# Side-chain substitutions in a minibinder against a DUF2202 protein

The target was a DUF2202 domain-containing protein from Bacillota, and the starting design was a 65-residue minibinder. All structures and binding changes described here were computational predictions, not experimental observations.

Target sequence: MLTYAMQDETIARAEYDLILSTYGSVRPFTNIIRAEESHMEALLPLFEAYGIAVPADESASLLAAVPTLTEAYQTGVNAEVNNIAMYETFLDQDLPDNVRLVFESLMRASENHLRAFQNRL

Starting binder sequence: NPATPAEIRQAAENVKMGSLHFERVERLYRASRPGSARRRTNHAVLIRVGRRYQIETARFREALQ

Structure prediction before any mutation:
Amino acid sequence: MLTYAMQDETIARAEYDLILSTYGSVRPFTNIIRAEESHMEALLPLFEAYGIAVPADESASLLAAVPTLTEAYQTGVNAEVNNIAMYETFLDQDLPDNVRLVFESLMRASENHLRAFQNRL
Amino acid sequence: NPATPAEIRQAAENVKMGSLHFERVERLYRASRPGSARRRTNHAVLIRVGRRYQIETARFREALQ
């Protein structure tokens, strides 16, 4: 679960970084990319606690060019819906309390990000 | 270079997580109304998770070689 979650957060951060590189400092991507970096940092103590190697960032091969700003906002919606579904899937399983608390927090943050992207559509 | 036993277990776990993730998104897709914006979003997300699942499956197969 931890490796899978870190890889998904890394992909989302990379997507938002590409969008910022393409369109400049466009809200809400400026705020949300910083939150994605914090999400990755929140996961790191769990990797250490369970002796798991942090996965390499292989997100570059998964990125697609985004030709319009409307499609950039839709990409944000898709990424956050993806992450919410992932955390809901994991939270249905038996989890240590420390893992459950982190996943619940990150899912709630993704729900806030989803609303921010939807408001721009 | 052959994968370690730990790498094989991690790859297998990611395939399992990917299949459960895909299954949830599939349920969201089926529950959304045809022609709605939610259906279009869920369809795009299903494709995204499907690509991730194919990648994880390929990584697992490579780890077994």

The binder laid two helices against a largely helical site. On helix 1, M17 rested against target M1, Y4 and F90, H21 hydrogen-bonded to target Y4 and N82, and R24 formed salt bridges with target E88 and D92. On helix 2, V45 lay against target N78, V81 and N82, while R48, R52 and R59 paired with target E15, D8 and E58, respectively. Each mutant was built from, and compared with, the best design so far, called the template. All substitutions were in the binder.

1. The first mutant, N1S with K16R, was classified as affinity-enhancing in the prediction. Neither position, one in the terminal loop and one in helix 1, made a steady target contact before or after. The contacts therefore left the gain unexplained, and both substitutions entered the template.

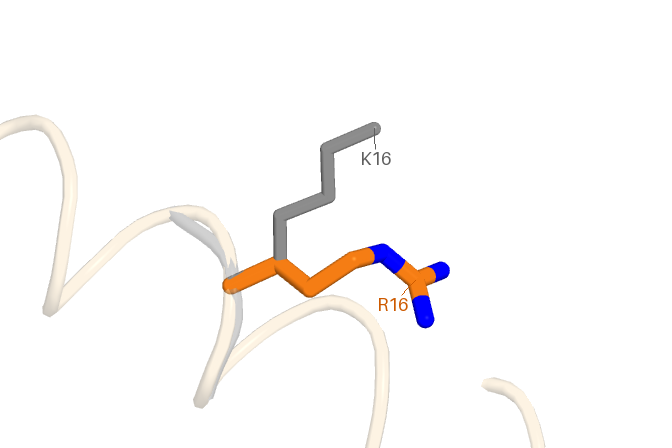
K16R is shown with the old side chain in gray and the new one in orange; target residues, blue in the close-ups, are too distant to appear here. Only one of the repeated predictions is pictured each time, with dashes for its possible hydrogen bonds; the text follows the consensus of the predictions, so the two can differ.

2. With A44K introduced, the predicted affinity held about steady. The helix 2 alanine had grazed target N78, and the lysine only brushed target Q74 and N78. This peripheral position apparently had room for a long side chain but little use for it, and the template kept alanine.

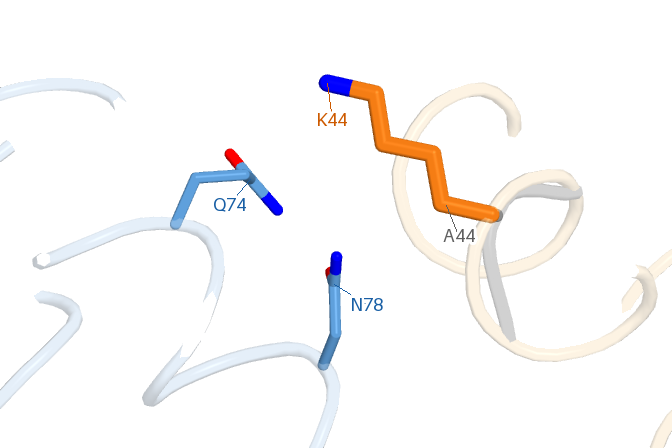
A44K is shown with target Q74 and N78.

3. Relative to the template, R24H was predicted to bind about equally well. Histidine still lay against target A85 and E88 and hydrogen-bonded to E88, but gave up both salt bridges and the contacts with target T89. Those ion pairs seemed replaceable, perhaps because water competed for them. Arginine was retained.

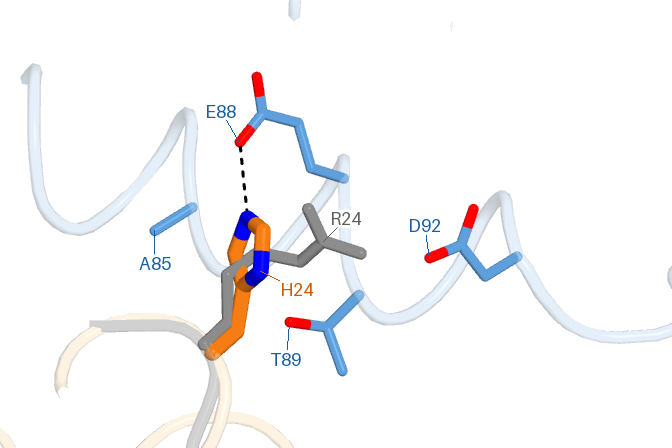
R24H is shown with target A85, E88, T89 and D92.

4. With N42D, V49T, I55L and R59Q in place, modelled binding fell. Along helix 2, position 42 still skimmed target V81, T49 gained a hydrogen bond to target N82, and L55 met target L62 as isoleucine had. Q59 replaced the salt bridge to target E58 with a hydrogen bond. Losing positive charge against an acidic surface may have been costly, but no single substitution could be blamed. None was kept.

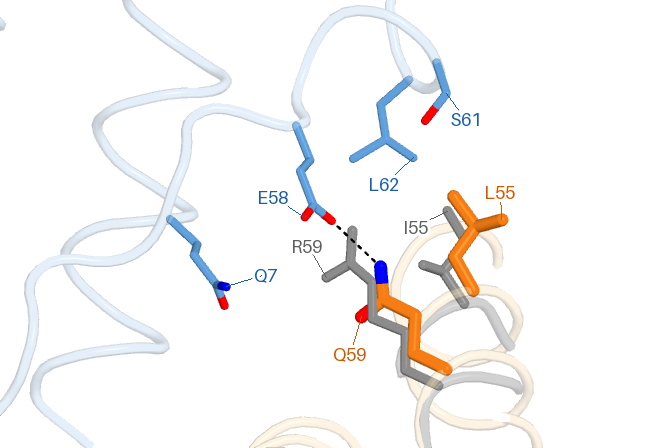
I55L and R59Q are shown with target Q7, E58, S61 and L62.

5. In the computation, E56N underperformed the template by a wide margin. The helix 2 glutamate had made only slight contact with target Q7, and the mutant could not be placed reliably on the target. So small a contact did not explain the loss, although asparagine's lower helix propensity may have contributed. Glutamate stayed.

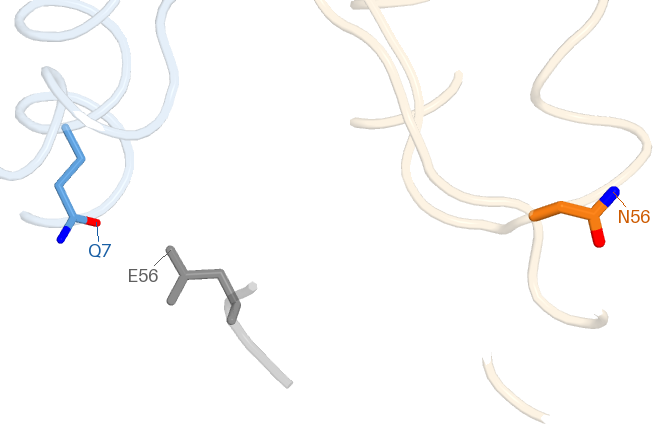
E56N, laid onto the earlier design's pose, is shown with target Q7.

6. The next substitution, G18A, was predicted to help binding. Glycine had hardly reached target Y4, whereas the alanine methyl group packed against it. Nearby, binder N14 switched its hydrogen bond from target Q7 to T3, and binder H21 lost one to target N82. Alanine probably filled a small gap while steadying helix 1, and it joined the template.

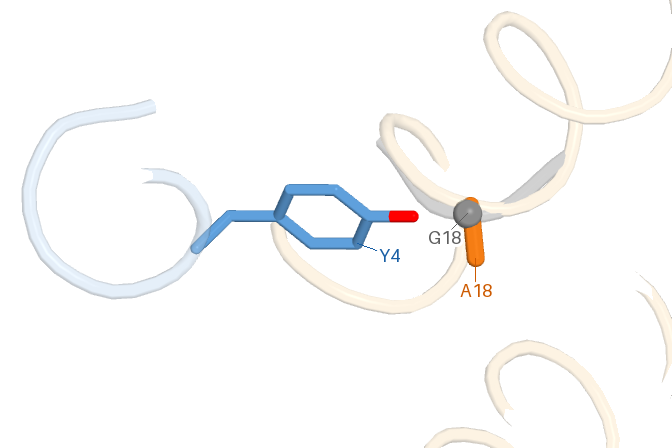
G18A is shown with target Y4.

7. The E13F mutant was classed as affinity-reducing in the model. Phenylalanine turned a marginal contact between helix 1 and target M1 into close packing, while binder R24 stopped packing against target T89. The added contact evidently did not pay, possibly because this edge position suited a charged group better than an exposed ring. The mutant was discarded.

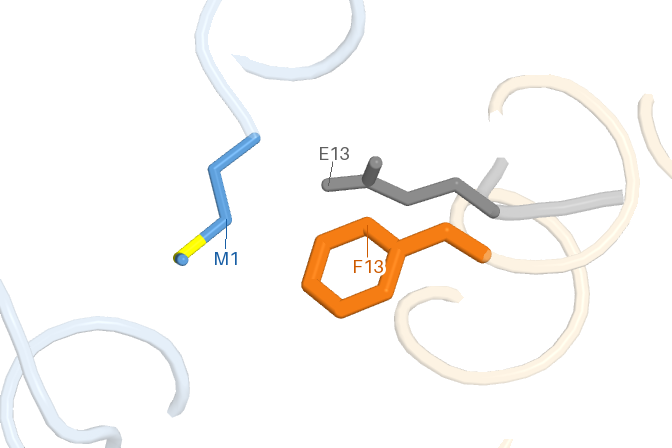
E13F is shown with target M1.

8. When V49A was introduced, computed affinity remained roughly unchanged. Valine had lightly touched target Y4 and N82, and alanine made no steady contact. Small gains and losses appeared elsewhere, suggesting that the valine itself contributed little. The template was unchanged.

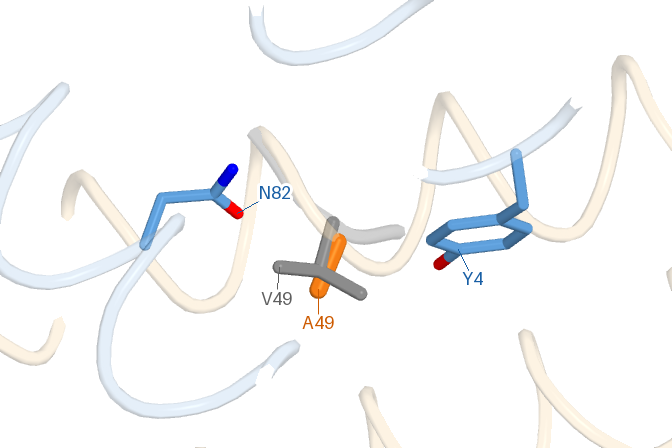
V49A is shown with target Y4 and N82.

9. Compared with the template, A18H with R48Y was expected to bind far worse. H18 still packed against target Y4. Y48 hydrogen-bonded to target D8 and lay against target I11, L62 and N82, but the salt bridge to target E15 was gone. Crowding at position 18, loss of charge at 48, or both could have been responsible, and neither substitution was adopted.

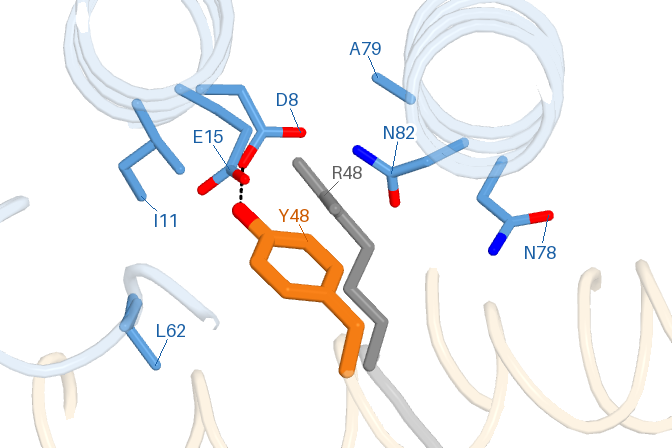
R48Y is shown with target D8, I11, E15, L62, N78, A79 and N82.

10. With N42L in place, predicted binding stayed about level. Like asparagine, leucine only grazed target V81, so its hydrophobic surface apparently found little to bury. The template kept asparagine.

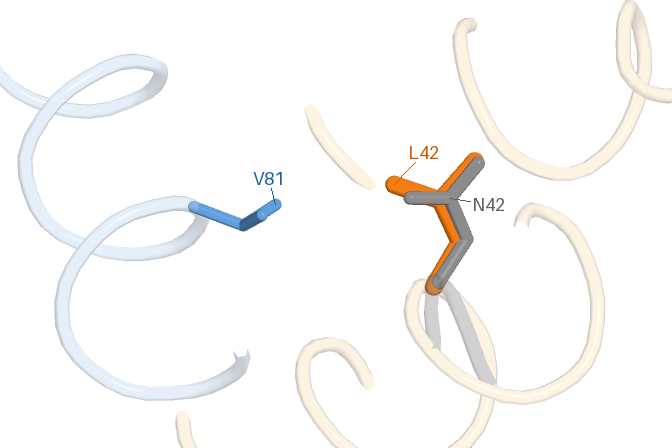
N42L is shown with target V81.

11. The H21F mutant fell far short of the template in predicted affinity. Phenylalanine preserved the packing against target Y4, N82, A85 and M86, but could not reproduce histidine's hydrogen bonds to target Y4 and the backbone of N82 and M86. This single substitution suggested that the pocket needed a ring with polar atoms. Histidine was retained.

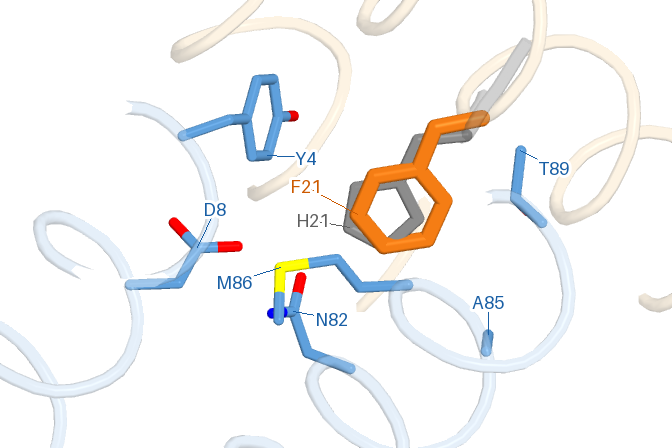
H21F is shown with target Y4, D8, N82, A85, M86 and T89.

12. The pair L20M and V45I was predicted to hurt binding severely. Methionine packed against target T89 and Q93, which leucine had scarcely reached, and isoleucine kept valine's contacts with target N78, V81 and N82. The contacts did not account for the loss; the extra bulk at 45 may have fitted poorly, but it was not tested alone. Both were dropped.

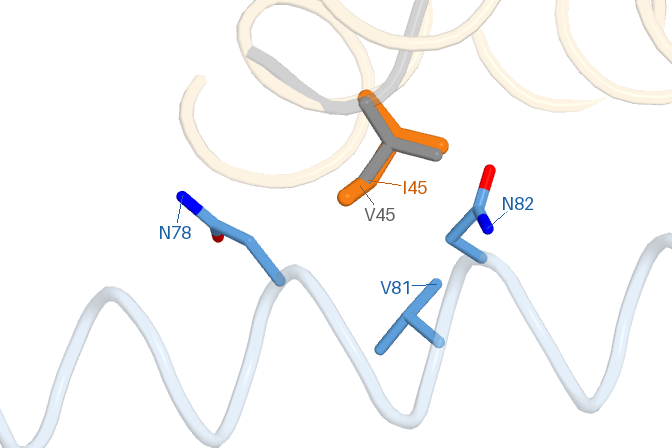
V45I is shown with target N78, V81 and N82.

13. The model classified V45P with R52H as strongly affinity-reducing. No reliable binding arrangement emerged. Proline may have distorted helix 2, and the shorter, mostly neutral histidine was unlikely to match arginine's packing on target Y4, hydrogen bond to Q7 and salt bridge with D8. The two effects could not be separated, and the template stood.

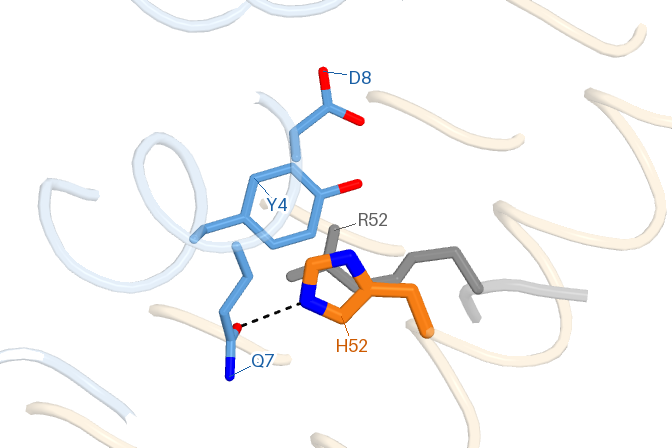
R52H is shown with target Y4, Q7 and D8.

14. With L20D introduced, predicted affinity fell. Aspartate, like leucine, made only glancing contact with target T89 and Q93, but binder Q10 and N14 lost their hydrogen bonds to target T3. Aspartate may have weakened helix 1 or been repelled by the acidic patch around target D92. Leucine stayed.

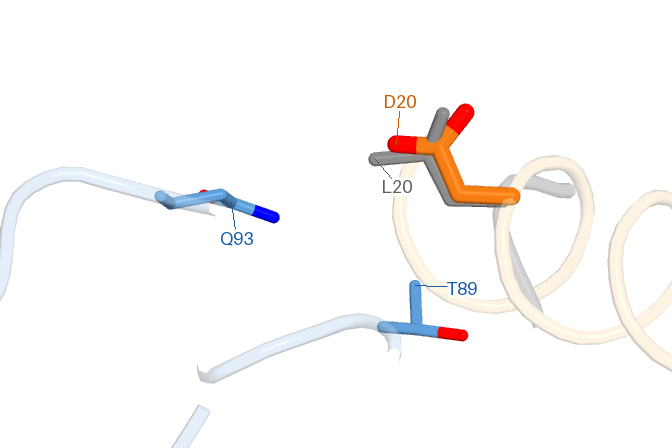
L20D is shown with target T89 and Q93.

15. Relative to the template, the mutant combining E13D, S19Y, R39E and A58R was expected to bind better. D13 remained barely in touch with target M1, and the other three positions had no steady target contact before or after. Elsewhere, binder M17 traded packing on target Y4 for Q93, R52 gained a hydrogen bond to the target Y4 backbone, and R59 gained one to target Q7. The benefit was probably indirect and could not be assigned to one substitution. All four were carried forward.

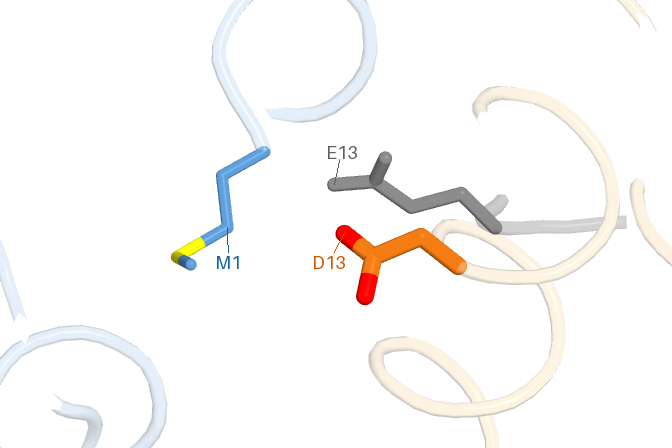
E13D is shown with target M1.

16. With N14Y in place, modelled binding dropped sharply. Tyrosine kept a hydrogen bond to target T3 and packed against T3 and Y4, but lost asparagine's bond to the target M1 backbone. Binder A18 also lost its packing on target Y4, and R52 its bond to that residue's backbone. The large ring probably disturbed the close fit around target Y4, and asparagine was retained.

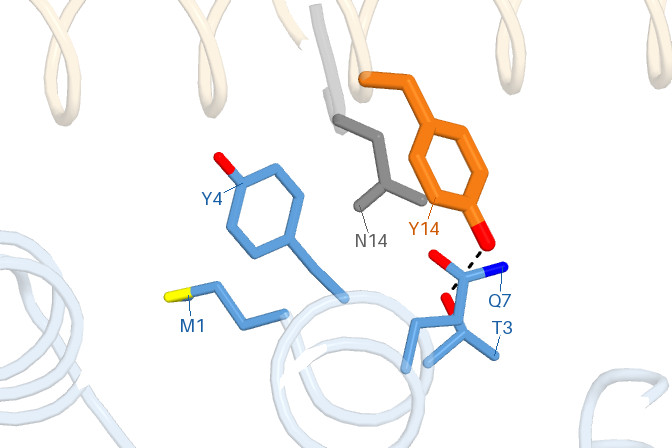
N14Y is shown with target M1, T3, Y4 and Q7.

The best design was mutant 15, carrying N1S, E13D, K16R, G18A, S19Y, R39E and A58R. It was predicted to bind far better than the starting design, with a confidently modelled interface in which binder R16 now hydrogen-bonded to target Q93.

Final binder sequence: SPATPAEIRQAADNVRMAYLHFERVERLYRASRPGSARERTNHAVLIRVGRRYQIETRRFREALQ

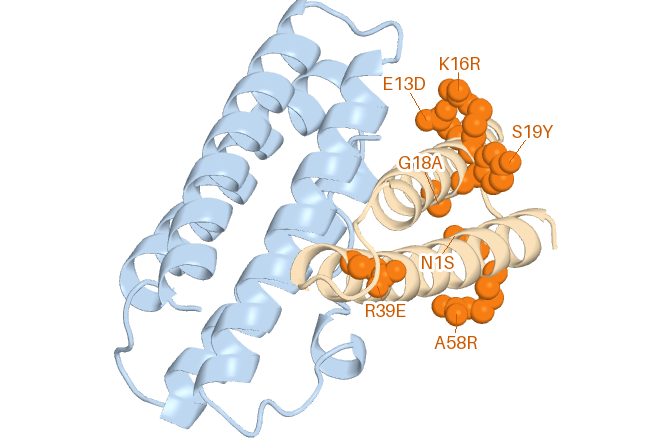
The final complex is shown with the target in pale blue, the binder in pale orange and the side chains that differ from the start as orange spheres.

The predictions favored a close fit around target Y4 and N82. The clearest preferences, each supported by a single substitution, were for hydrogen-bonding histidine at binder position 21, compact polar asparagine at 14, alanine over glycine at 18, and glutamate over asparagine at 56, which packed against target Y4 in the final design. Hydrophobic M17 and V45 supplied packing, and R48, R52 and R59 complemented target E15, D8 and E58, although M17 was never varied and the others changed only in combinations. Binder positions 24, 42, 44 and 49 tolerated the single substitutions tried. The predictions argued against large aromatic rings at 13, 14 and 21 and aspartate at 20, and less directly against proline at 45 or removing the helix 2 arginines that faced the target's acidic residues.